Researcher: The target is the bacterial respiratory nitrate reductase 2 beta chain, and the binder is an antibody Fv with heavy chain H and light chain L, each numbered sequentially from 1.
Target sequence: MYSKKIVIRYTPDIVQQPIICQLVKQYDLVFNILKARIFPRREGVIVLELNGLKENFDNGINFLKKMGLQVEPLSKSVSQNIDKCVHCGACTAFCPTGALSFEKQTQKVLFDPEKCNGCEICVSACPVRAMEINLL
Starting binder, the first baseline: VH: EVQLVESGGGLVQPGGSLRLSCAASGFTFSKSDMHWVRQAPGKGLEWVASILIPPNYTSYADSVKGRFTISADTSKNTAYLQMNSLRAEDTAVYYCARRNLGVDPFSDYLAYWGQGTLVTVSS VL: DIQMTQSPSSLSASVGDRVTITCRASQSIRDYLAWYQQKPGKAPKLLIYSADKLQSGVPSRFSGSRSGTDFTLTISSLQPEDFATYYCQQALGGNNPITFGQGTKVEIK

Structure prediction before any mutation:
């Protein structure tokens, strides 16, 4: 069973279409909404976690792209600037998924973008602004 | 092993028609994408057409819109490029290609290519 | 359409040389860029995807990098089998047509 977090960005003209329903029905995928910002007159974003067979996931992504949506893995929208990070650990207290964690042996902050759910709490929590999350 | 084999190229007069075939094996053709890319003698690569096999969405380069039609026959695992109203500038080697969806479904990297078939349009 | 401007158009190099080829996108394509190698009479072969990721079976002397809209293919130590033409391709996808750079021919000095 394959699982992946994706970011879907779309325009107001596309938001009125039942794209998530079509994705689920046509490709036998199960989803959780991790974040959604939907606006009637401007670009919106949905972060989904999709679960299903890898082949169905791959074909579902193709479907979304052909509908005219910008689709990418969530991990490409999140990053840690290692050069700025001073390893203070403040962000690890706020990360709900453990994507930011403190390694006891090295006393360094580690970031696993595959665990990130896009909540953005760490962006404001970092005193040196080492965390970059760009969903829109 | 993914294999793509083009056929149907040849010599044709301007205004004529040809149909190219791309026989595919080694993947689930009924849930795939197919692309045609051409290369004029001594020139670079030019994308021509694409099909996404469900739901049979097609797209075309401006240079061939209205003249070329991409299609697929899932019972034969074959994609086609019907080329009508051929012009001298359509002379090229035509490749079929596909993405490796298993590696990166988010982008249009062409991981698998056929050997190409030559189309010559001259009088 | 997204235009890909590739340079140089040709270069001459010796076996063992470090070779660098650049490609510039007319707009942001993030890291959705591929590099291909094409030998005379053969189909293109994918070398690099996602700007810097090596395709399976491609020698480690090939590498890719990105700075903004500028992309670089590097061959760290040129081998006799590397004499070919190299193309970049934007792979942003969606409603963007596939576009290629015009190619760089690498010749033996």
């Amino acid at each position: 069973m394959y699982s992946k977090k994706i970011v879907i960005r779309y325009t107001p003209d596309i938001v009125q279409q039942p794209i998530i329903c079509q994705l689920v029905k046509q490709y036998d995928l199960v989803f959780n909404i991790l974040k959604a910002r939907i606006f009637p007159r401007r670009e919106g974003v949905i972060v989904l976690e999709l679960n299903g067979l890898k082949e169905n996931f791959d074909n579902g992504i193709n479907f979304l792209k052909k509908m005219g949506l910008q689709v990418e893995p969530l991990s490409k929208s999140v990053s840690q600037n290692i050069d700025k990070c001073v390893h203070c650990g403040a962000c690890t207290a706020f990360c709900p998924t453990g994507a930011l964690s403190f390694e006891k042996q090295t006393q360094k902050v580690l970031f696993d973008p595959e665990k990130c759910n896009g909540c953005e709490i760490c962006v404001s929590a970092c005193p040196v602004r080492a965390m970059e999350i760009n969903l829109l | 092993e993914v294999q793509l084999v083009e056929s149907g190229g040849g010599l044709v007069q301007p205004g004529g028609s040809l149909r190219l075939s791309c026989a595919a094996s080694g993947f689930t053709f009924s849930k795939s994408d197919m692309h045609w890319v051409r290369q004029a003698p001594g020139k670079g690569l030019e994308w021509v057409a694409s099909i996404l096999i469900p739901p049979n969405y097609t797209s075309y380069a401006d240079s061939v819109k209205g003249r070329f039609t991409i299609s697929a026959d899932t019972s034969k695992n074959t994609a086609y490029l019907q080329m009508n109203s051929l012009r001298a500038e359509d002379t090229a080697v035509y490749y079929c290609a596909r993405r490796n969806l298993g590696v990166d479904p988010f982008s249009d990297y062409l991981a698998y290519w056929g050997q190409g078939t030559l189309v010559t349009v001259s009088s | 359409d997204i235009q890909m401007t590739q340079s140089p158009s040709s270069l001459s190099a010796s076996v063992g040389d470090r070779v660098t080829i650049t490609c510039r996108a007319s707009q942001s394509i993030r890291d959705y860029l591929a590099w291909y190698q094409q030998k005379p009479g053969k189909a293109p072969k994918l070398l690099i995807y996602s700007a810097d990721k090596l395709q399976s079976g491609v020698p480690s002397r090939f590498s890719g990098s990105r700075s903004g809209t500028d992309f670089t293919l590097t061959i760290s130590s040129l081998q006799p089998e590397d004499f070919a033409t190299y193309y970049c391709q934007q792979a942003l996808g969606g409603n963007n047509p596939i576009t290629f750079g015009q190619g760089t021919k690498v010749e033996i000095k």
Every structure here, and every gain, loss or tie in binding, is a computational estimate, not a measurement. What is the expected binding outcome of L:D31→K/L:Y32→W relative to the baseline?

Modeller: Likely much impaired, by prediction. Both residues sit in CDR-L1. In the baseline, L:D31 forms a salt bridge with target K76, and L:Y32 packs against the same lysine. With the mutations, the model can't settle on a placement for either residue, so no new contacts can be read. Lysine at L:31 would set positive charge against positive K76, which may be part of the problem, but the two mutations aren't separated. The baseline stays.

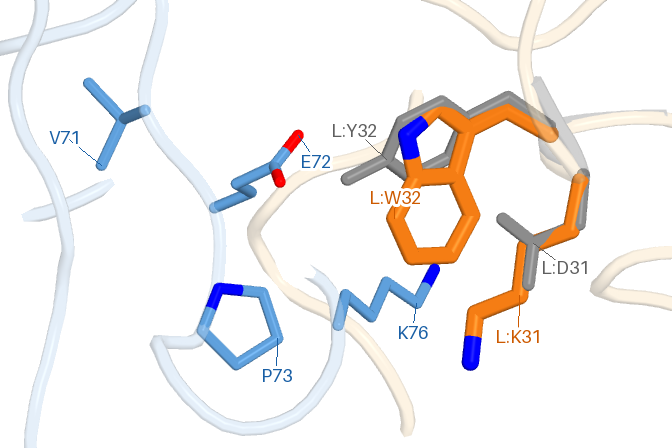
L:D31→K/L:Y32→W laid onto the earlier pose near target V71, E72, P73 and K76, with old side chains gray, new ones orange and target residues blue. In every panel, a dashed line is a polar contact in that particular model; the text follows the consensus of the predictions, so the two can differ.

Researcher: From the same baseline, is H:K31→N/L:Y32→W a stronger or weaker binder?

Modeller: Weaker, in the computed ranking. H:K31, in CDR-H1, has only loose contact with target E55, N56 and N59. Asparagine there hydrogen-bonds to E55 and N59 and packs on E55, while L:W32 shifts from K76 to E72. H:D108 also gains a salt bridge with target K65. Against that, H:Y57 no longer packs on M67, H:L101 loses D58, and the backbone of H:G102 loses its hydrogen bond to K54. Those losses may outweigh the new polar contacts. The baseline is unchanged.

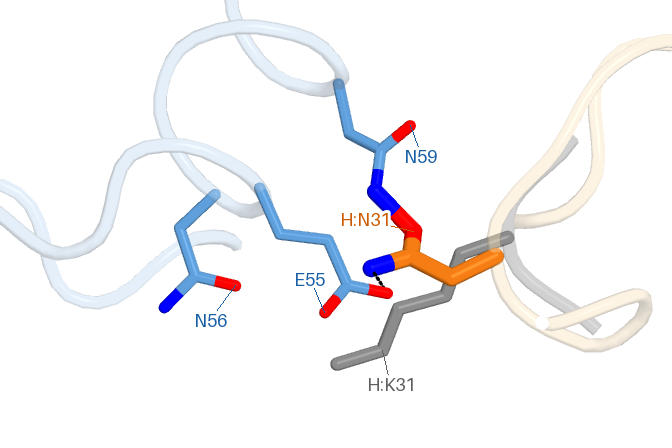
H:K31→N in CDR-H1, with target E55, N56 and N59.

Researcher: Would H:Y57→V/H:G102→P outcompete the baseline for the target?

Modeller: Yes, plausibly it would, according to the predictions. H:57 is in CDR-H2, where tyrosine packs on target M67; the smaller valine packs on K66 instead. H:102 is in CDR-H3, and its backbone hydrogen bond to K54 survives the change to proline. Elsewhere, H:K31 now packs on E55 and forms a salt bridge with it, and H:P54 packs on N59. H:L101 loses D58, and the backbone of L:L92 loses its hydrogen bond to K65. The smaller side chain at H:57 may let the heavy-chain loops settle better, but this step can't say which mutation matters. Both carry forward into the new baseline.

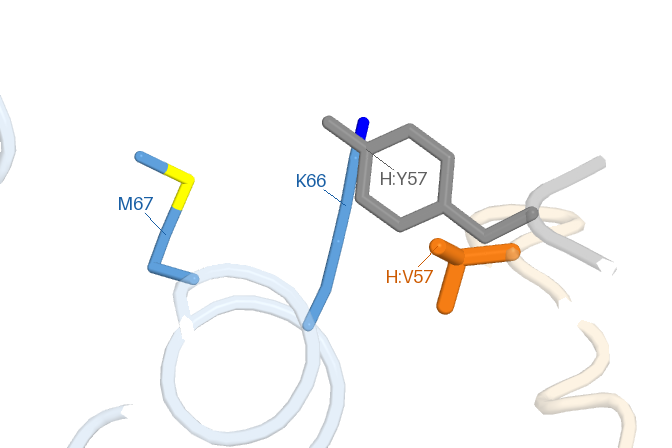
H:Y57→V in CDR-H2, with target K66 and M67.

Researcher: On that new baseline, is H:F106→L/L:L92→T worth pursuing for binding?

Modeller: No, it is predicted to bind far worse. H:F106, in CDR-H3, packs on target I6, F57, I61, V71, E72 and P73, and its backbone hydrogen-bonds to K65. L:L92, in CDR-L3, has only slight contact with Q70. Neither replacement gets a reliable modelled position. Leucine is smaller than phenylalanine and not aromatic, so it may fill this largely nonpolar site poorly, though the change at L:92 could contribute. The baseline stays.

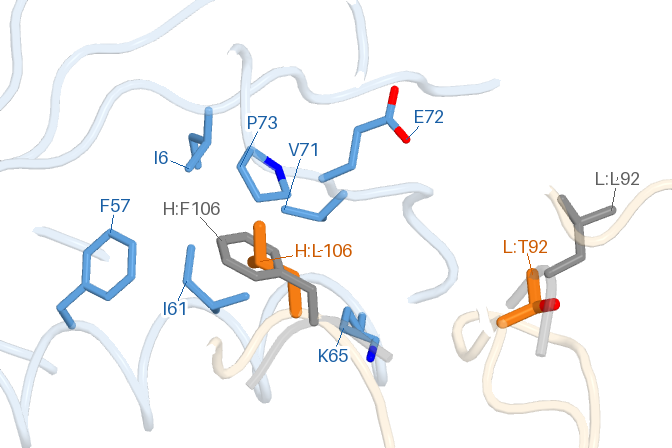
H:F106→L/L:L92→T, with target I6, F57, I61, K65, V71, E72 and P73.

Researcher: What is the expected outcome of H:K31→Y/H:V57→D relative to the baseline?

Modeller: Likely impaired, by prediction. The new H:Y31 is not short of contacts: its side chain hydrogen-bonds to the backbone of target K54 and E55 and to D58, and it packs on E55 and D58. H:D57 gives up packing on K66 for a hydrogen bond to N62. Meanwhile H:P54 loses its packing on N59 and its backbone hydrogen bond to N62, and H:R99 loses its hydrogen bond to N62. Uncharged tyrosine also can't replace the salt bridge between H:K31 and E55, a possible reason for the drop. Neither mutation is kept.

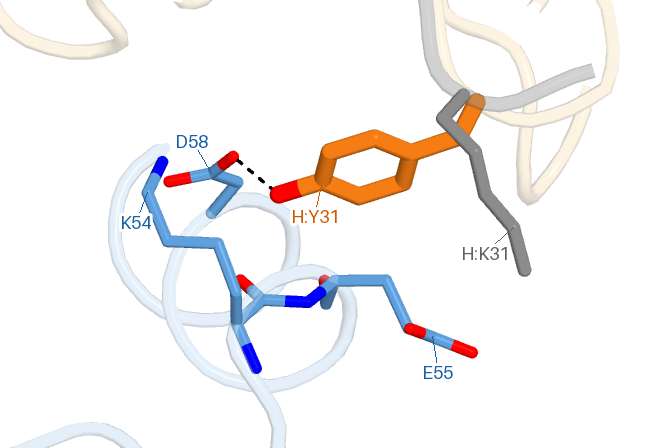
H:K31→Y, with the old binder laid onto the new pose, near target K54, E55 and D58.

Researcher: Is H:D33→E, taken alone, a stronger or weaker binder than the baseline?

Modeller: Much weaker, as modelled. H:D33 is in CDR-H1 and makes no lasting contact with the target. Glutamate keeps the negative charge and is one carbon longer, yet its position can't be modelled reliably. The contacts don't explain so large a drop. The baseline is unchanged.

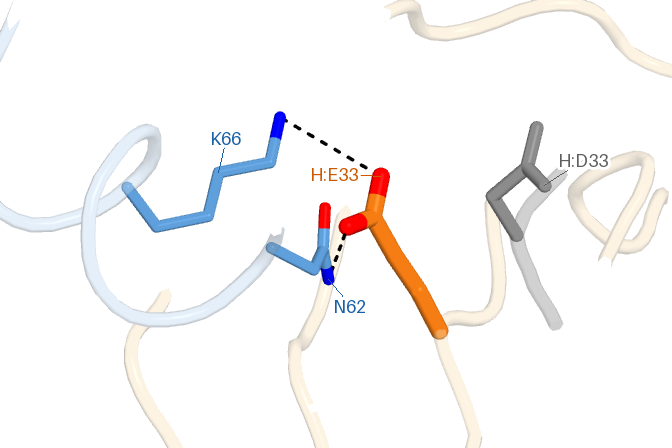
H:D33→E in CDR-H1, with target N62 and K66.

Researcher: Would L:G93→T outcompete the baseline?

Modeller: No, plausibly it would lose, and by a wide predicted margin. L:G93 lies in CDR-L3 and doesn't hold any steady contact with the target, while the threonine has no dependable pose. Glycine is the most flexible residue, so adding a side chain may strain the loop; that is an inference, not something the contacts show. The glycine stays.

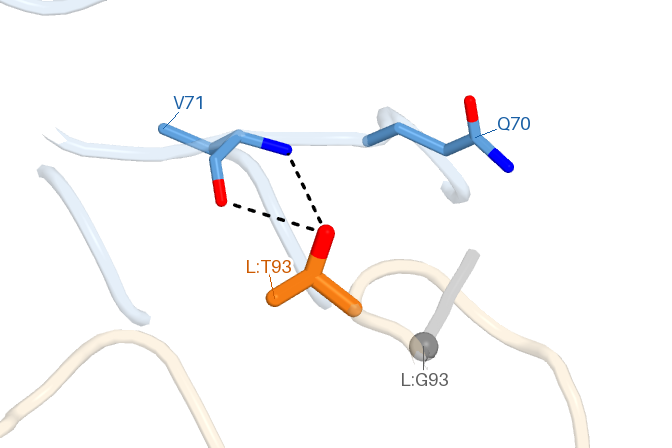
L:G93→T in CDR-L3, with target Q70 and V71.

Researcher: Is H:R99→L worth pursuing for binding?

Modeller: Yes, it is predicted to bind better. In CDR-H3, H:R99 hydrogen-bonds to target N62 but also sits near K65, which carries the same positive charge. Leucine only grazes N62, K65 and K66. H:L52 gains packing on F63 and K66, and H:P55 on Q26, while H:K31 loses its packing and salt bridge with E55 and H:P54 loses N59. Removing the repulsion near K65 may be worth more than the lost hydrogen bond. H:L99 joins the baseline.

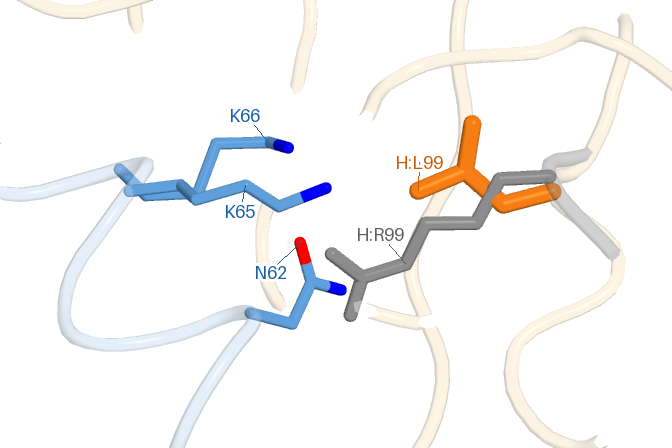
H:R99→L, with the old binder laid onto the new pose, near target N62, K65 and K66.

Researcher: With leucine at H:99, what is the expected outcome of H:D33→E/L:N96→P?

Modeller: Likely far worse than the baseline, by prediction. H:D33 now lightly touches target N62. Glutamate hydrogen-bonds to N62, packs on K66 and forms a salt bridge with it. L:96, in CDR-L3, has no steady target contact before or after. L:R30 gains packing on E72, but H:L101 loses D58 and the backbone of H:S107 loses its hydrogen bond to K65. Proline is rigid and may disturb CDR-L3, but nothing here isolates it. The baseline stays.

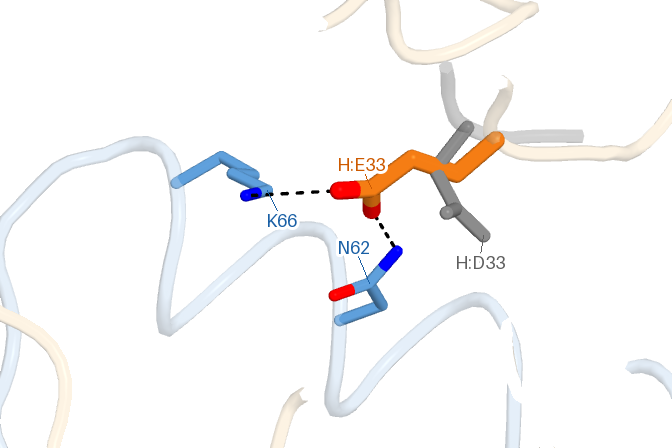
H:D33→E on the leucine-99 background, with target N62 and K66.

Researcher: Is H:S50→G/H:D108→G a stronger or weaker binder than the baseline?

Modeller: Weaker, in the computed comparison. H:S50, in CDR-H2, has no steady contact with the target, and neither does its glycine. H:D108, in CDR-H3, forms salt bridges with target K65 and K66, and glycine has no side chain to do so. H:K31 regains a salt bridge with E55, L:R30 packs on E72, and the backbones of L:G94 and target L69 hydrogen-bond. H:L101 loses D58, and the backbones of H:P105 and H:S107 lose their hydrogen bonds to K65. Losing the acid beside two lysines is a likely reason, though the mutations came together. Neither is kept.

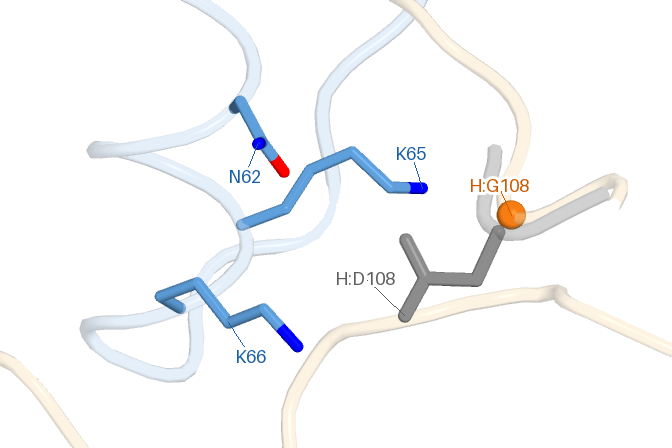
H:D108→G in CDR-H3, with target N62, K65 and K66.

Researcher: Would H:P105→R outcompete the baseline?

Modeller: No, plausibly it would lose badly, on the predictions. H:P105, in CDR-H3, packs on target D58 and I61, and its backbone hydrogen-bonds to K65. Arginine can't be placed with confidence. It is long and charged where a compact, nonpolar residue meets I61, which may be why it fails. Proline stays.

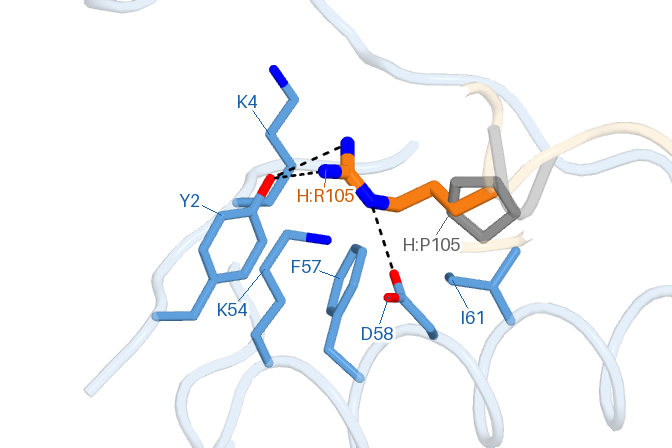
H:P105→R, with target Y2, K4, K54, F57, D58 and I61.

Researcher: Is H:P105→H/L:Y32→L worth pursuing for binding?

Modeller: No, the modelled binding is far worse. H:P105 has the same contacts as in the previous step, and L:Y32 now hydrogen-bonds to target E72. Neither new residue has a trustworthy position. Leucine can't make a side-chain hydrogen bond to E72, and histidine is larger and more polar than proline; either could hurt, and the step doesn't tell them apart. The baseline holds.

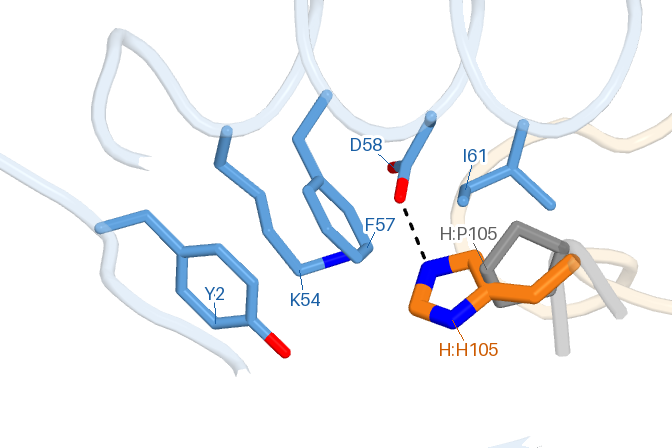
H:P105→H, with target Y2, K54, F57, D58 and I61.

Researcher: What is the expected outcome of H:D33→E/H:Y109→Q relative to the baseline?

Modeller: Likely improved, by prediction. H:E33 packs on target K66 and forms a salt bridge with it, where H:D33 only brushed N62. H:109, in CDR-H3, has no steady target contact as tyrosine or glutamine. H:T28 gains a hydrogen bond to E55 and packs on it, and H:K31 hydrogen-bonds to N56. H:P55 loses Q26, H:L101 loses N62, and H:D108 loses its salt bridge with K66. The new charge pair with K66 may help, but it also appeared in the losing step with L:N96→P, so glutamate's value seems to depend on its surroundings. Both mutations enter the baseline.

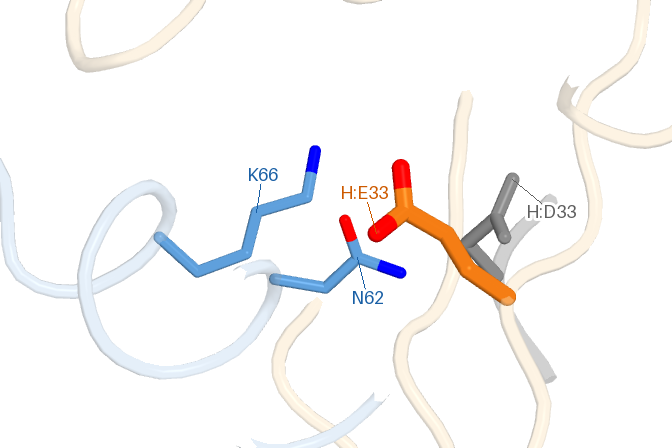
H:D33→E alongside H:Y109→Q, with target N62 and K66.

Researcher: On this baseline, is H:V57→F a stronger or weaker binder?

Modeller: Weaker, as predicted. H:V57 packs on target M67; phenylalanine packs on K66 instead, and H:S50 loses its hydrogen bond to K66. The larger aromatic ring may crowd this part of CDR-H2. Valine stays.

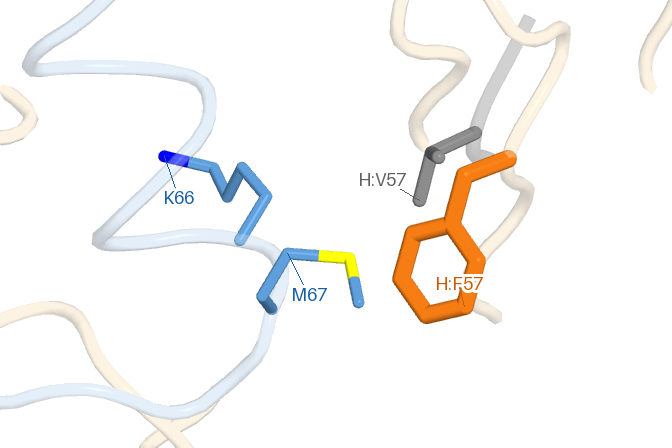
H:V57→F in CDR-H2, with target K66 and M67.

Researcher: Would H:T58→I/L:K53→S outcompete the baseline?

Modeller: No, plausibly it would lose, in the model's estimate. H:58 is in CDR-H2 and L:53 in CDR-L2, and neither has a steady target contact before or after. H:T28 loses its packing on E55, and H:S50 its hydrogen bond to K66. Those losses accompany the drop, but the contacts don't show how the mutations cause them. The baseline stands.

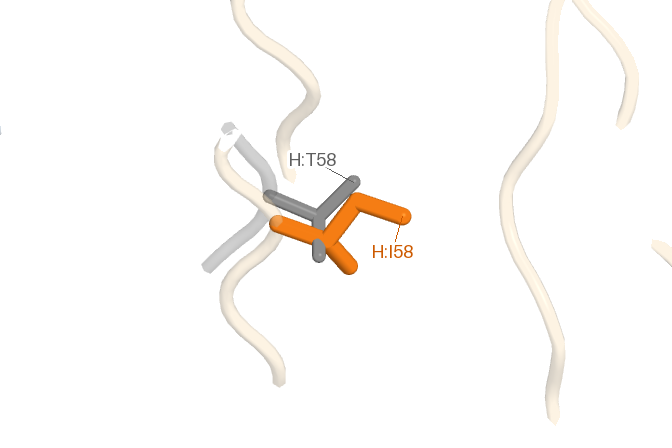
H:T58→I in CDR-H2, with no target residue close enough to be drawn.

Researcher: Which design is the overall best, then?

Modeller: The one carrying H:Y57→V, H:G102→P, H:R99→L, H:D33→E and H:Y109→Q. It is predicted to bind far better than the start, with moderate confidence in its interface.
Best design: VH: EVQLVESGGGLVQPGGSLRLSCAASGFTFSKSEMHWVRQAPGKGLEWVASILIPPNVTSYADSVKGRFTISADTSKNTAYLQMNSLRAEDTAVYYCARLNLPVDPFSDQLAYWGQGTLVTVSS VL: DIQMTQSPSSLSASVGDRVTITCRASQSIRDYLAWYQQKPGKAPKLLIYSADKLQSGVPSRFSGSRSGTDFTLTISSLQPEDFATYYCQQALGGNNPITFGQGTKVEIK

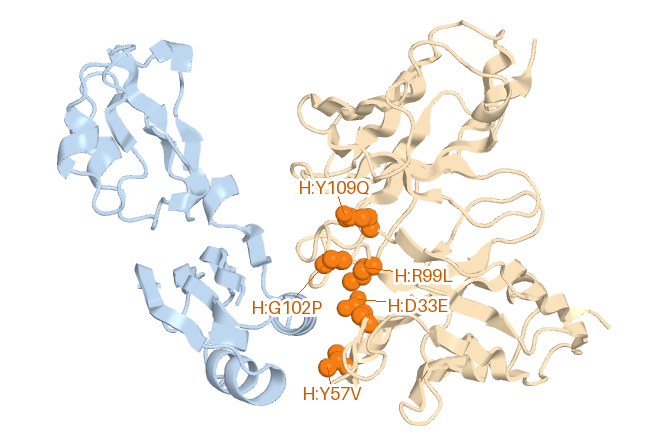
The whole final complex, target pale blue and binder pale orange, with side chains that differ from the start shown as orange spheres.

Researcher: What does this target want from a binder?

Modeller: The predictions favor a nonpolar core in CDR-H3 with well-placed acids around it. H:F106 spans target I6, F57, I61, V71 and P73, so keep a large aromatic there; leucine fell far behind, though together with L:L92→T. Keep compact proline at H:105, since arginine alone was much worse and histidine failed in a pair. At H:57 a small nonpolar side chain looks best: phenylalanine alone was worse, and aspartate lost alongside H:K31→Y.

Target K65, K66 and K76 call for negative partners. H:D108 and L:D31 fill that role, and H:E33 can pair with K66, but only in the right background. Avoid positive charge near these lysines: H:R99→L is the clearest support. L:Y32 is best left alone, as is H:K31 near E55, though their replacements were only tried in pairs. Finally, spare residues that seem idle: L:G93 touches nothing steadily, yet changing it alone was predicted to be very costly.